# Fitting a nanobody to a Hymenobacter BLUF domain protein

An exposed protein surface poses a chemical problem: a binder must shield its greasy side chains from water without stranding the charged and polar groups between them. This site, on a BLUF domain-containing protein from Hymenobacter, mixed both kinds across helices, a strand and loops. Every structure and outcome here was computationally predicted, and none was tested experimentally.

The target: MKTYRLIYASTAARPLGPAEFERLLMQARIYNFSEGIGGLLLRAGGQFLEVLEGPEPAVAALYARIAADPRHVAVHTLEAAAVRGPLFRAASLGFAEVEPAALGRLTAYLDPAHRRALLPQGYDEQEIIADLLLEFVELHCPHVLGQPGDGAATYPQRSQYV

The starting nanobody: QVQLQESGGGLVQAGGSLRLSCAAAGRINSNILMGWFRQAPGKEREFVGTMDWSGDLTYYADSVKGRFIISRDNAKNTVYLQMNSLKPEDTAVYYCAALDYESVRGSLVEYWGQGTQVTVSS

Predicted complex (target, then binder):
């Protein structure tokens, strides 16, 4: 089964209190766990960027639910494609609060209108997107990559970027 | 560190019941998600059900809803899967899994048990 990656950005429709956001995040983690969806949610103030990876039907269904959620607006897709393998651990959802300027730059670099200016000749667009994401995570929020526990089986790693 | 050990698997006739246990040893955080997965021969691992540590949030695969019940005993650090009305299609290795989010904004550590065989005969 191929891994499907979807990246979107959005804006909160209104502020969420800390307790309400934590419940939303736990509910999302349970859903991702149940559907084998891995991912990352980044927040800076009222701005969001989320990466979803998993089986295409599951990711598509989740994104339809996300896009219909009235708690945010200006939802727009930055990537939606089959990829060789996931960047993030399956059945999980990492979270980080990041600097607004850093998130704004990442979002701009991932924007399809700007990516054609960033693509060197001969490179796969998906490799460039993966490199941007991994570089950002390593610099700003390395903890979101997750780690296997002792004695446990692990989900696939990022071997596709050899 | 958390270690997970499944038990309670075995052979059962169709229509029967089994209860699986998943004992968690080590440090347990309040943000842990516990869940059950299964893998039949030649098939991909599939989700069965999950529960947060408080027991407030549960979720089941459609194929097991109404037949399987997840419960917990926090004093024993144990999660159970009560499997009722078993079918031959439920034959699989059942795995306990845990996602330990040390805090809402903290690190993720993933744990899996070694699995326990459930065989449902016709």
């Amino acid at each position: 089964m191929k891994t499907y990656r979807l990246i979107y950005a959005s804006t909160a429709a209104r502020p969420l209190g800390p307790a309400e956001f934590e419940r939303l995040l736990m509910q999302a983690r349970i859903y991702n766990f149940s559907e084998g969806i891995g991912g990352l949610l980044l927040r800076a103030g009222g701005q969001f960027l989320e990466v979803l990876e998993g089986p295409e039907p599951a990711v598509a269904a989740l994104y339809a639910r996300i896009a219909a959620d009235p708690r945010h607006v200006a939802v727009h897709t930055l990537e939606a494609a089959a990829v060789r393998g996931p960047l993030f651990r399956a059945a999980s959802l990492g979270f980080a609060e990041v600097e607004p300027a850093a998130l704004g730059r990442l979002t701009a670099y991932l924007d399809p209108a700007h990516r054609r200016a960033l693509l060197p000749q001969g490179y796969d667009e998906q490799e460039i997107i993966a490199d941007l994401l991994l570089e950002f995570v390593e610099l700003h929020c390395p903890h979101v990559l997750g780690q296997p526990g002792d004695g446990a089986a692990t989900y696939p790693q990022r071997s596709q970027y050899v | 560190q958390v270690q997970l050990q499944e038990s309670g698997g075995g052979l059962v006739q169709a229509g029967g019941s089994l209860r699986l246990s998943c004992a968690a040893a080590g440090r347990i955080n309040s943000n842990i998600l516990m869940g059950w997965f299964r893998q039949a021969p030649g098939k991909e691992r599939e989700f069965v059900g999950t529960m947060d540590w408080s027991g407030d949030l549960t979720y089941y695969a459609d194929s097991v809803k109404g037949r399987f019940i997840i419960s917990r005993d926090n004093a024993k650090n144990t999660v159970y899967l009560q499997m009722n009305s078993l079918k031959p299609e439920d034959t699989a290795v059942y795995y306990c899994a845990a996602l330990d989010y040390e805090s809402v904004r903290g690190s993720l550590v993933e744990y899996w048990g070694q699995g326990t065989q459930v065989t449902v005969s016709s």

Numbering runs sequentially along each chain and follows no antibody scheme. All swaps were in the binder, and each mutant was compared with the parent sequence, the best design up to that point.

## p.Leu33Val and p.Leu108Phe

Leu33 in CDR1 lay against target Met26, Arg29, Ile30 and Phe33, while Leu108 in CDR3 formed a backbone hydrogen bond with target Gln147. In the predictions, the pair appeared to boost binding greatly, and this mutant became the parent sequence.

Val33 retained only Ile30 and Phe33. Phe108 kept the backbone bond and reached target Arg89, Ser92, Leu145 and Gly146. The ring plausibly filled space that leucine left open, although the two swaps were not separated.

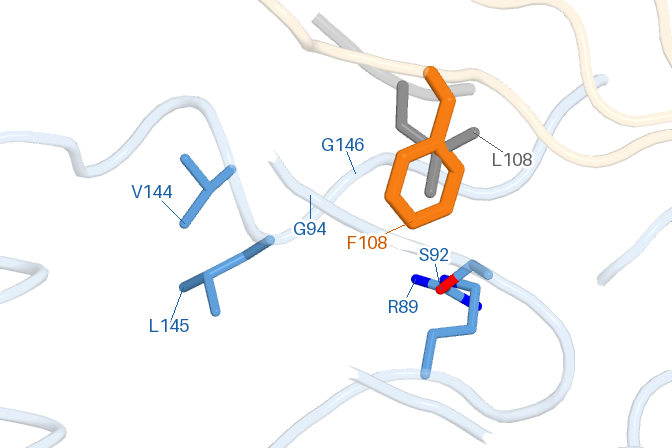
Binder p.Leu108Phe near target Arg89, Ser92 and Leu145, with the old side chain gray, the new one orange and target residues blue. Dashes in these pictures mark polar contacts in a single prediction; the discussion ignores those that don't recur across predictions.

## p.Tyr101Phe and p.Tyr111Phe

In CDR3, Tyr101 rested against target Arg29 and hydrogen-bonded to the backbone of target Leu93; Tyr111 touched target Gly149. When both became phenylalanine, predicted binding got much worse.

No reliable complex emerged. Each swap removed a hydroxyl, and the lost bond to Leu93 was a likely, though unisolated, cause.

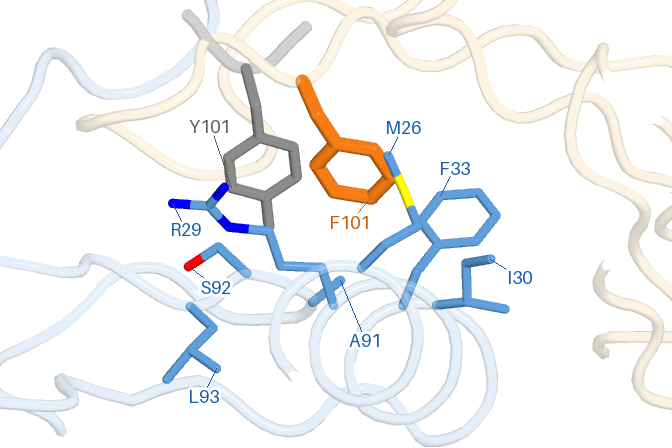
Binder p.Tyr101Phe near target Arg29, Ser92 and Leu93.

## p.Tyr101Ser

This swap exchanged the residue bridging target Arg29 and Leu93 for a smaller alcohol. With serine in place, the binder was predicted to underperform the parent sequence badly.

Its placement became uncertain. Serine's hydroxyl probably could not reach as far, and no ring remained to lie against the arginine.

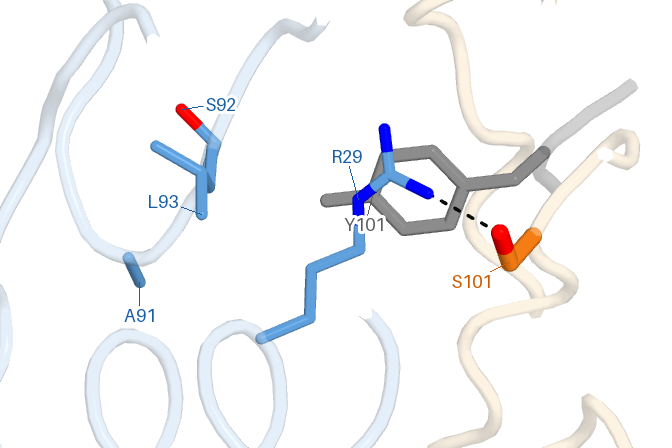
Binder p.Tyr101Ser near target Arg29 and Leu93.

## p.Phe108Ile and p.Glu110Phe

Phe108 sat among target Arg89, Ser92, Leu145 and Gly146. Nearby, Glu110 formed a salt bridge with Arg89 and hydrogen bonds with target Gln147, Gly149 and Tyr161. With both swaps introduced, computed affinity fell sharply.

Ile108 offered only a backbone bond to Arg89, and Phe110 met target Phe33, Ala91 and Tyr155. That new packing apparently could not replace the original ring and the bonds along the target loop.

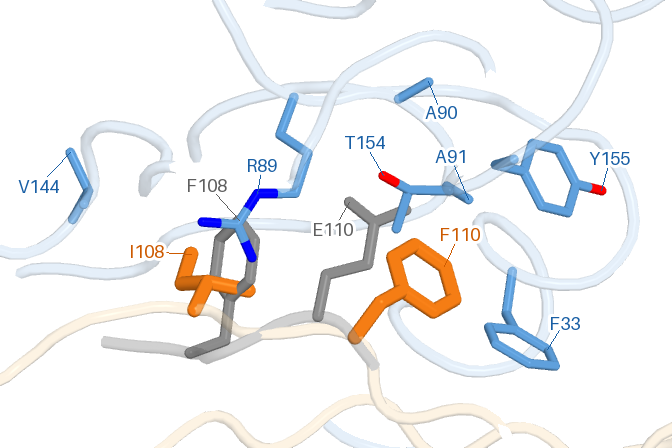
Binder p.Phe108Ile and p.Glu110Phe near target Phe33, Arg89, Ala91 and Tyr155.

## p.Gly35Asp and p.Tyr101Arg

Gly35 in CDR1 grazed target Phe33, and Tyr101 spanned target Arg29 and Leu93. In the model, these swaps appeared to compromise binding severely.

There was no dependable pose to inspect. Burying an aspartate or placing an arginine beside Arg29 could each have been costly.

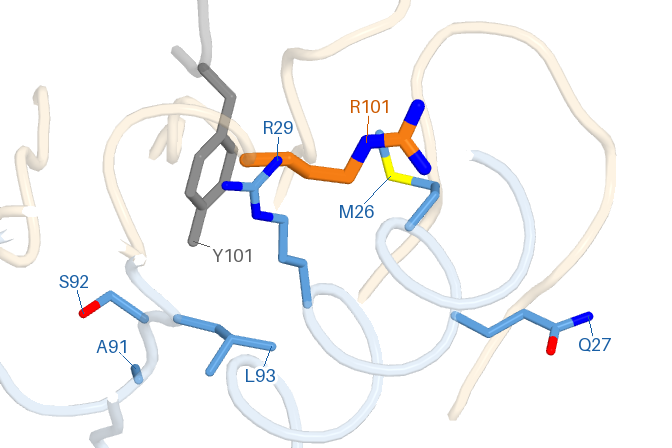
Binder p.Tyr101Arg laid onto the earlier design's pose, near target Arg29 and Leu93.

## p.Phe108Val

Here the ring contacting target Arg89, Ser92, Leu145 and Gly146 was replaced on its own. With valine, modelled binding got much worse.

Val108 merely brushed Ser92. The binder shifted, pulling its Phe47 and Thr50 away from target Phe33. A short, branched side chain seemed unable to hold CDR3 in position.

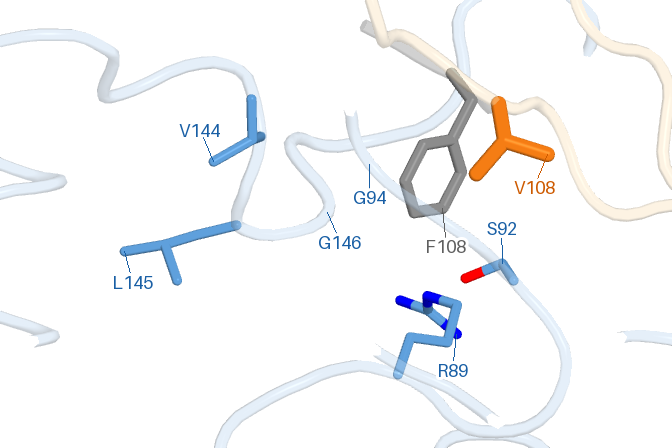
Binder p.Phe108Val near target Arg89, Ser92 and Leu145.

## p.Tyr101Leu

An aliphatic side chain replaced the tyrosine touching target Arg29 and Leu93. With leucine in place, the binder was expected to fall far short of the parent sequence.

The complex could not be modelled reliably. Leucine has neither a flat face nor a hydrogen-bonding tip, suggesting that hydrophobicity alone was insufficient.

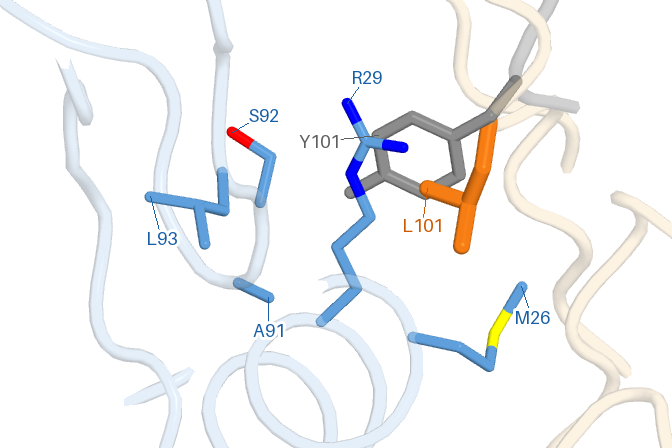
Binder p.Tyr101Leu laid onto the earlier design's pose, near target Arg29 and Leu93.

## p.Arg105Tyr

Arg105 in CDR3 hydrogen-bonded through its backbone to target His143. With tyrosine introduced, predicted affinity rose, and this mutant became the parent sequence.

Tyr105 nestled against target Phe21, Glu22 and Phe95, and binder Val104 gained a backbone bond to target Arg29. A neutral ring likely suited these aromatic neighbors better than arginine, which in the starting design had sat near the like-charged target Arg43.

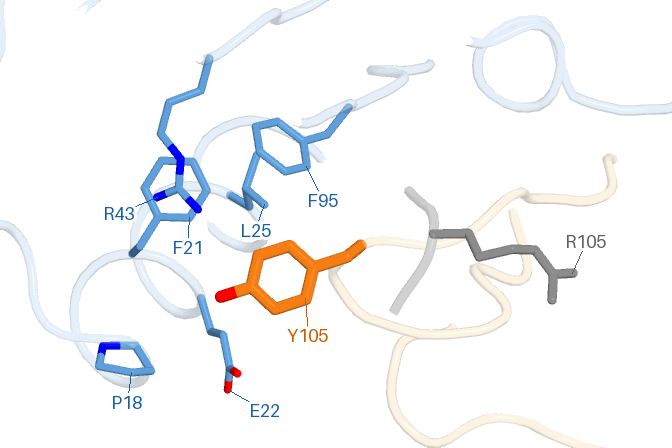
Binder p.Arg105Tyr, with the old binder laid onto the new pose, near target Phe21, Glu22, Arg43 and Phe95.

## p.Gly106Asn

Gly106 in CDR3 made only glancing contact with target His143. According to the calculation, asparagine appeared to compromise binding.

Asn106 just skimmed target Arg29 and His143. These contacts did not explain the loss; the loop may have needed glycine's backbone freedom.

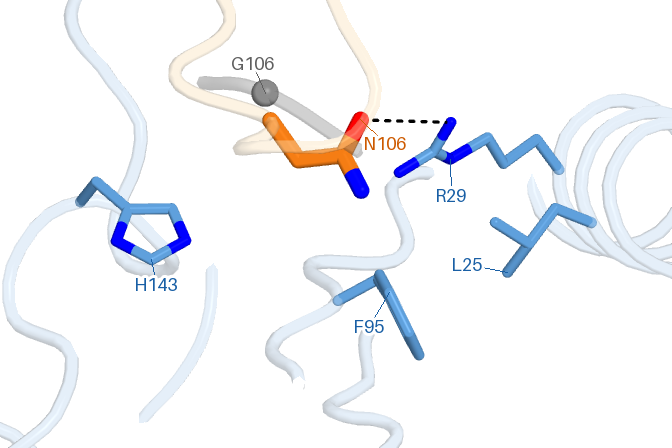
Binder p.Gly106Asn near target Arg29 and His143.

## p.Tyr101Glu

This swap put a negative charge where tyrosine had met target Arg29 and Leu93. With glutamate, predicted binding got much worse.

No trustworthy arrangement was found. Any attraction to Arg29 apparently failed to compensate, perhaps because a carboxylate can neither stack like a ring nor donate a hydrogen bond.

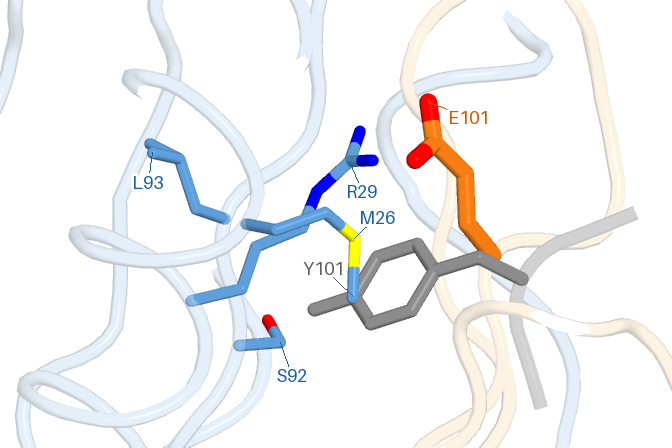
Binder p.Tyr101Glu laid onto the earlier design's pose, near target Arg29 and Leu93.

## p.Val33Ile and p.Gly106Lys

Binder Val33 touched target Ile30 and Phe33, while Gly106 grazed target His143. With both swaps in place, the binder was predicted to underperform the parent sequence.

Ile33 additionally reached target Met26 and Arg29, and Lys106 brushed Arg29. Binder Tyr101 traded its bond to Leu93 for one to target Ser92. Extra bulk may have disturbed the fit, though losing glycine could also account for the decline.

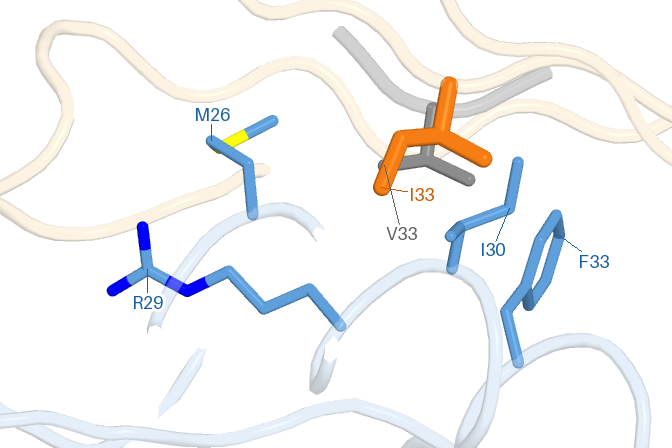
Binder p.Val33Ile near target Met26, Arg29, Ile30 and Phe33.

## p.Asn31Val and p.Phe108Tyr

Asn31 in CDR1 touched target Met26, and Phe108 lay between target Arg89 and Leu145. With these swaps introduced, modelled affinity dropped steeply.

The binder moved, and Val31 found no stable partner. Tyr108 left the old site to hydrogen-bond with target Arg29, which lost contact with binder Tyr101. The added hydroxyl may have redirected the ring, although Val31 could share the blame.

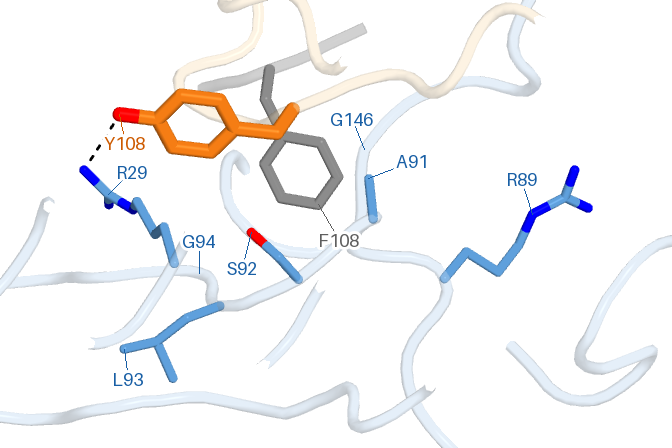
Binder p.Phe108Tyr near target Arg29, Arg89 and Ser92.

## p.Val104Pro

Val104 in CDR3 contacted target Glu22 and Leu25, with a backbone bond to target Arg29. In the predictions, proline appeared to boost binding, and this mutant became the parent sequence.

Pro104 kept Glu22 and the bond but gave up Leu25. Since it added no contact, the benefit may have come from stiffening the loop in its bound shape.

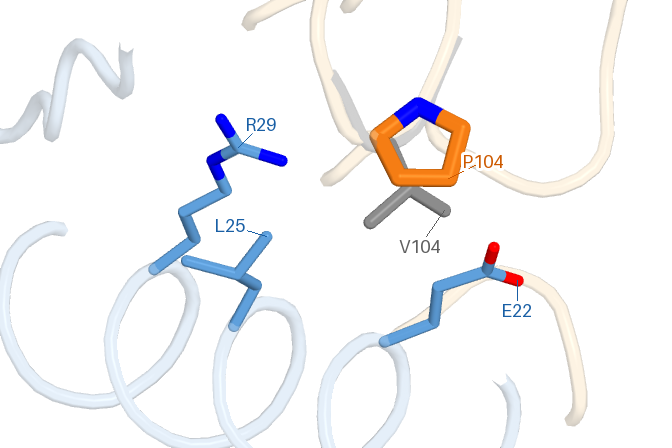
Binder p.Val104Pro near target Glu22, Leu25 and Arg29.

## p.Leu57Arg

Leu57 in CDR2 leaned on target Gln27 and Ile30. When it became arginine, computed binding got much worse.

Arg57 scarcely reached Gln27, and hydrogen bonds from binder Tyr105 and Ser107 to the target disappeared. A charged, flexible side chain was probably a poor cover for the nonpolar Ile30.

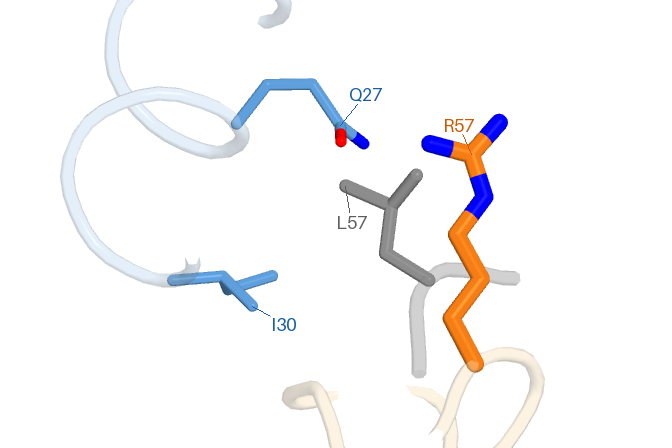
Binder p.Leu57Arg near target Gln27 and Ile30.

## p.Thr50Phe

Thr50 in CDR2 sat against target Ile30 and Phe33. With phenylalanine in place, the binder was predicted to trail the parent sequence by a wide margin.

Phe50 touched the same residues, but the binder shifted and its Val33 and Phe47 lost target Phe33. The ring likely acted as a wedge in an already filled space.

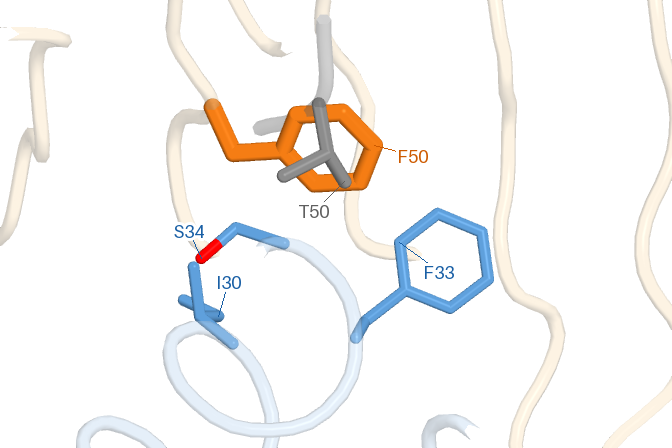
Binder p.Thr50Phe near target Ile30, Phe33 and Ser34.

## p.Tyr101Phe and p.Gly106Ser

Tyr101 linked target Arg29 and Leu93, while Gly106 lightly touched target His143. With both swaps introduced, expected affinity fell sharply.

Phe101 stayed against Arg29 without bonding to Leu93, and Ser106 made a backbone bond to Arg29. Binder Phe108 lost target Arg89 and Leu145. The missing hydroxyl again looked important, but replacing glycine may have contributed.

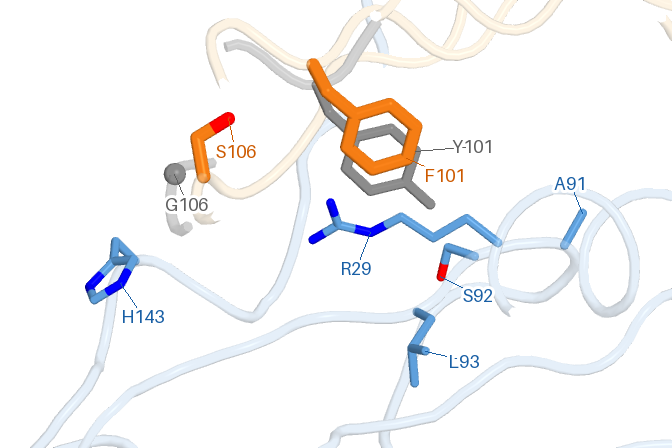
Binder p.Tyr101Phe and p.Gly106Ser near target Arg29, Leu93 and His143.

## p.Thr50Tyr and p.Pro104Trp

Thr50 contacted target Ile30 and Phe33, and Pro104 engaged target Glu22 and Arg29. In the model, the pair appeared to compromise binding heavily.

No convincing complex formed. Tyrosine plausibly crowded position 50 as phenylalanine had, while tryptophan added bulk and removed proline's constraint.

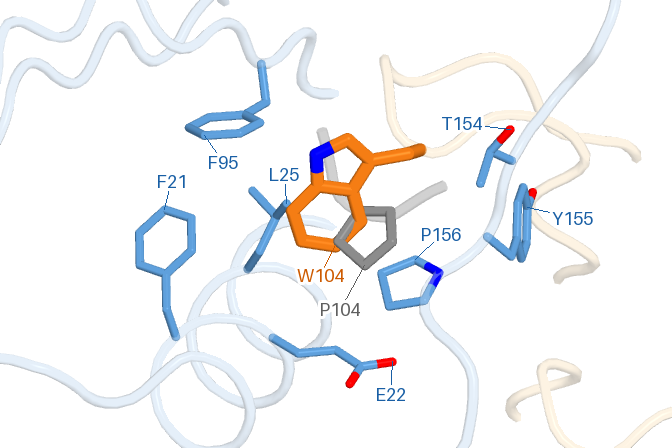
Binder p.Pro104Trp near target Phe21, Glu22 and Leu25.

## p.Thr58Ile

Thr58 in CDR2 had no lasting contact with the target. With isoleucine, predicted binding stayed about where it was, and the parent sequence was retained.

Ile58 also remained clear of the target, which probably explained the indifference.

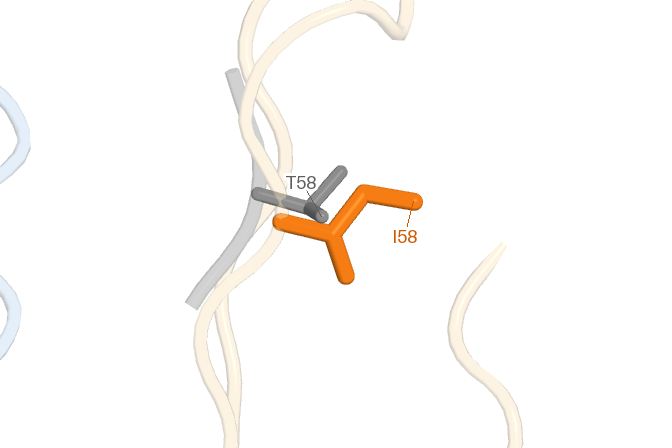
Binder p.Thr58Ile, with no target residue close enough to draw.

## What the target wanted from a binder

The best design carried p.Leu33Val, p.Val104Pro, p.Arg105Tyr and p.Leu108Phe. It was predicted to bind far better than the starting nanobody, with a confidently modelled interface.

Its sequence: QVQLQESGGGLVQAGGSLRLSCAAAGRINSNIVMGWFRQAPGKEREFVGTMDWSGDLTYYADSVKGRFIISRDNAKNTVYLQMNSLKPEDTAVYYCAALDYESPYGSFVEYWGQGTQVTVSS

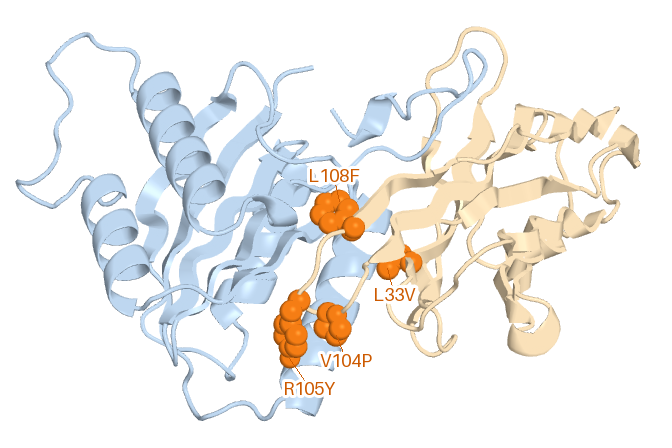
The whole final complex, with the target pale blue, the binder pale orange and side chains that differ from the start as orange spheres.

The predictions favored three CDR3 rings: Tyr101 against target Arg29 with its hydroxyl available to the Leu93 backbone, Tyr105 beside target Phe21 and Phe95, and Phe108 between target Arg89 and Leu145. They also favored proline at binder position 104, glycine at 106, and preserving the backbone bonds from Phe108 and Glu110 to the target loop around Gln147.

Over target Ile30 and Phe33, the preferred side chains were modest and uncharged: binder Val33, Thr50 and Leu57, flanked by Phe37, Phe47 and Tyr59. The predictions argued against any of the tested replacements for Tyr101, a small branched residue at 108, a bulky ring at 50 and a positive charge at 57.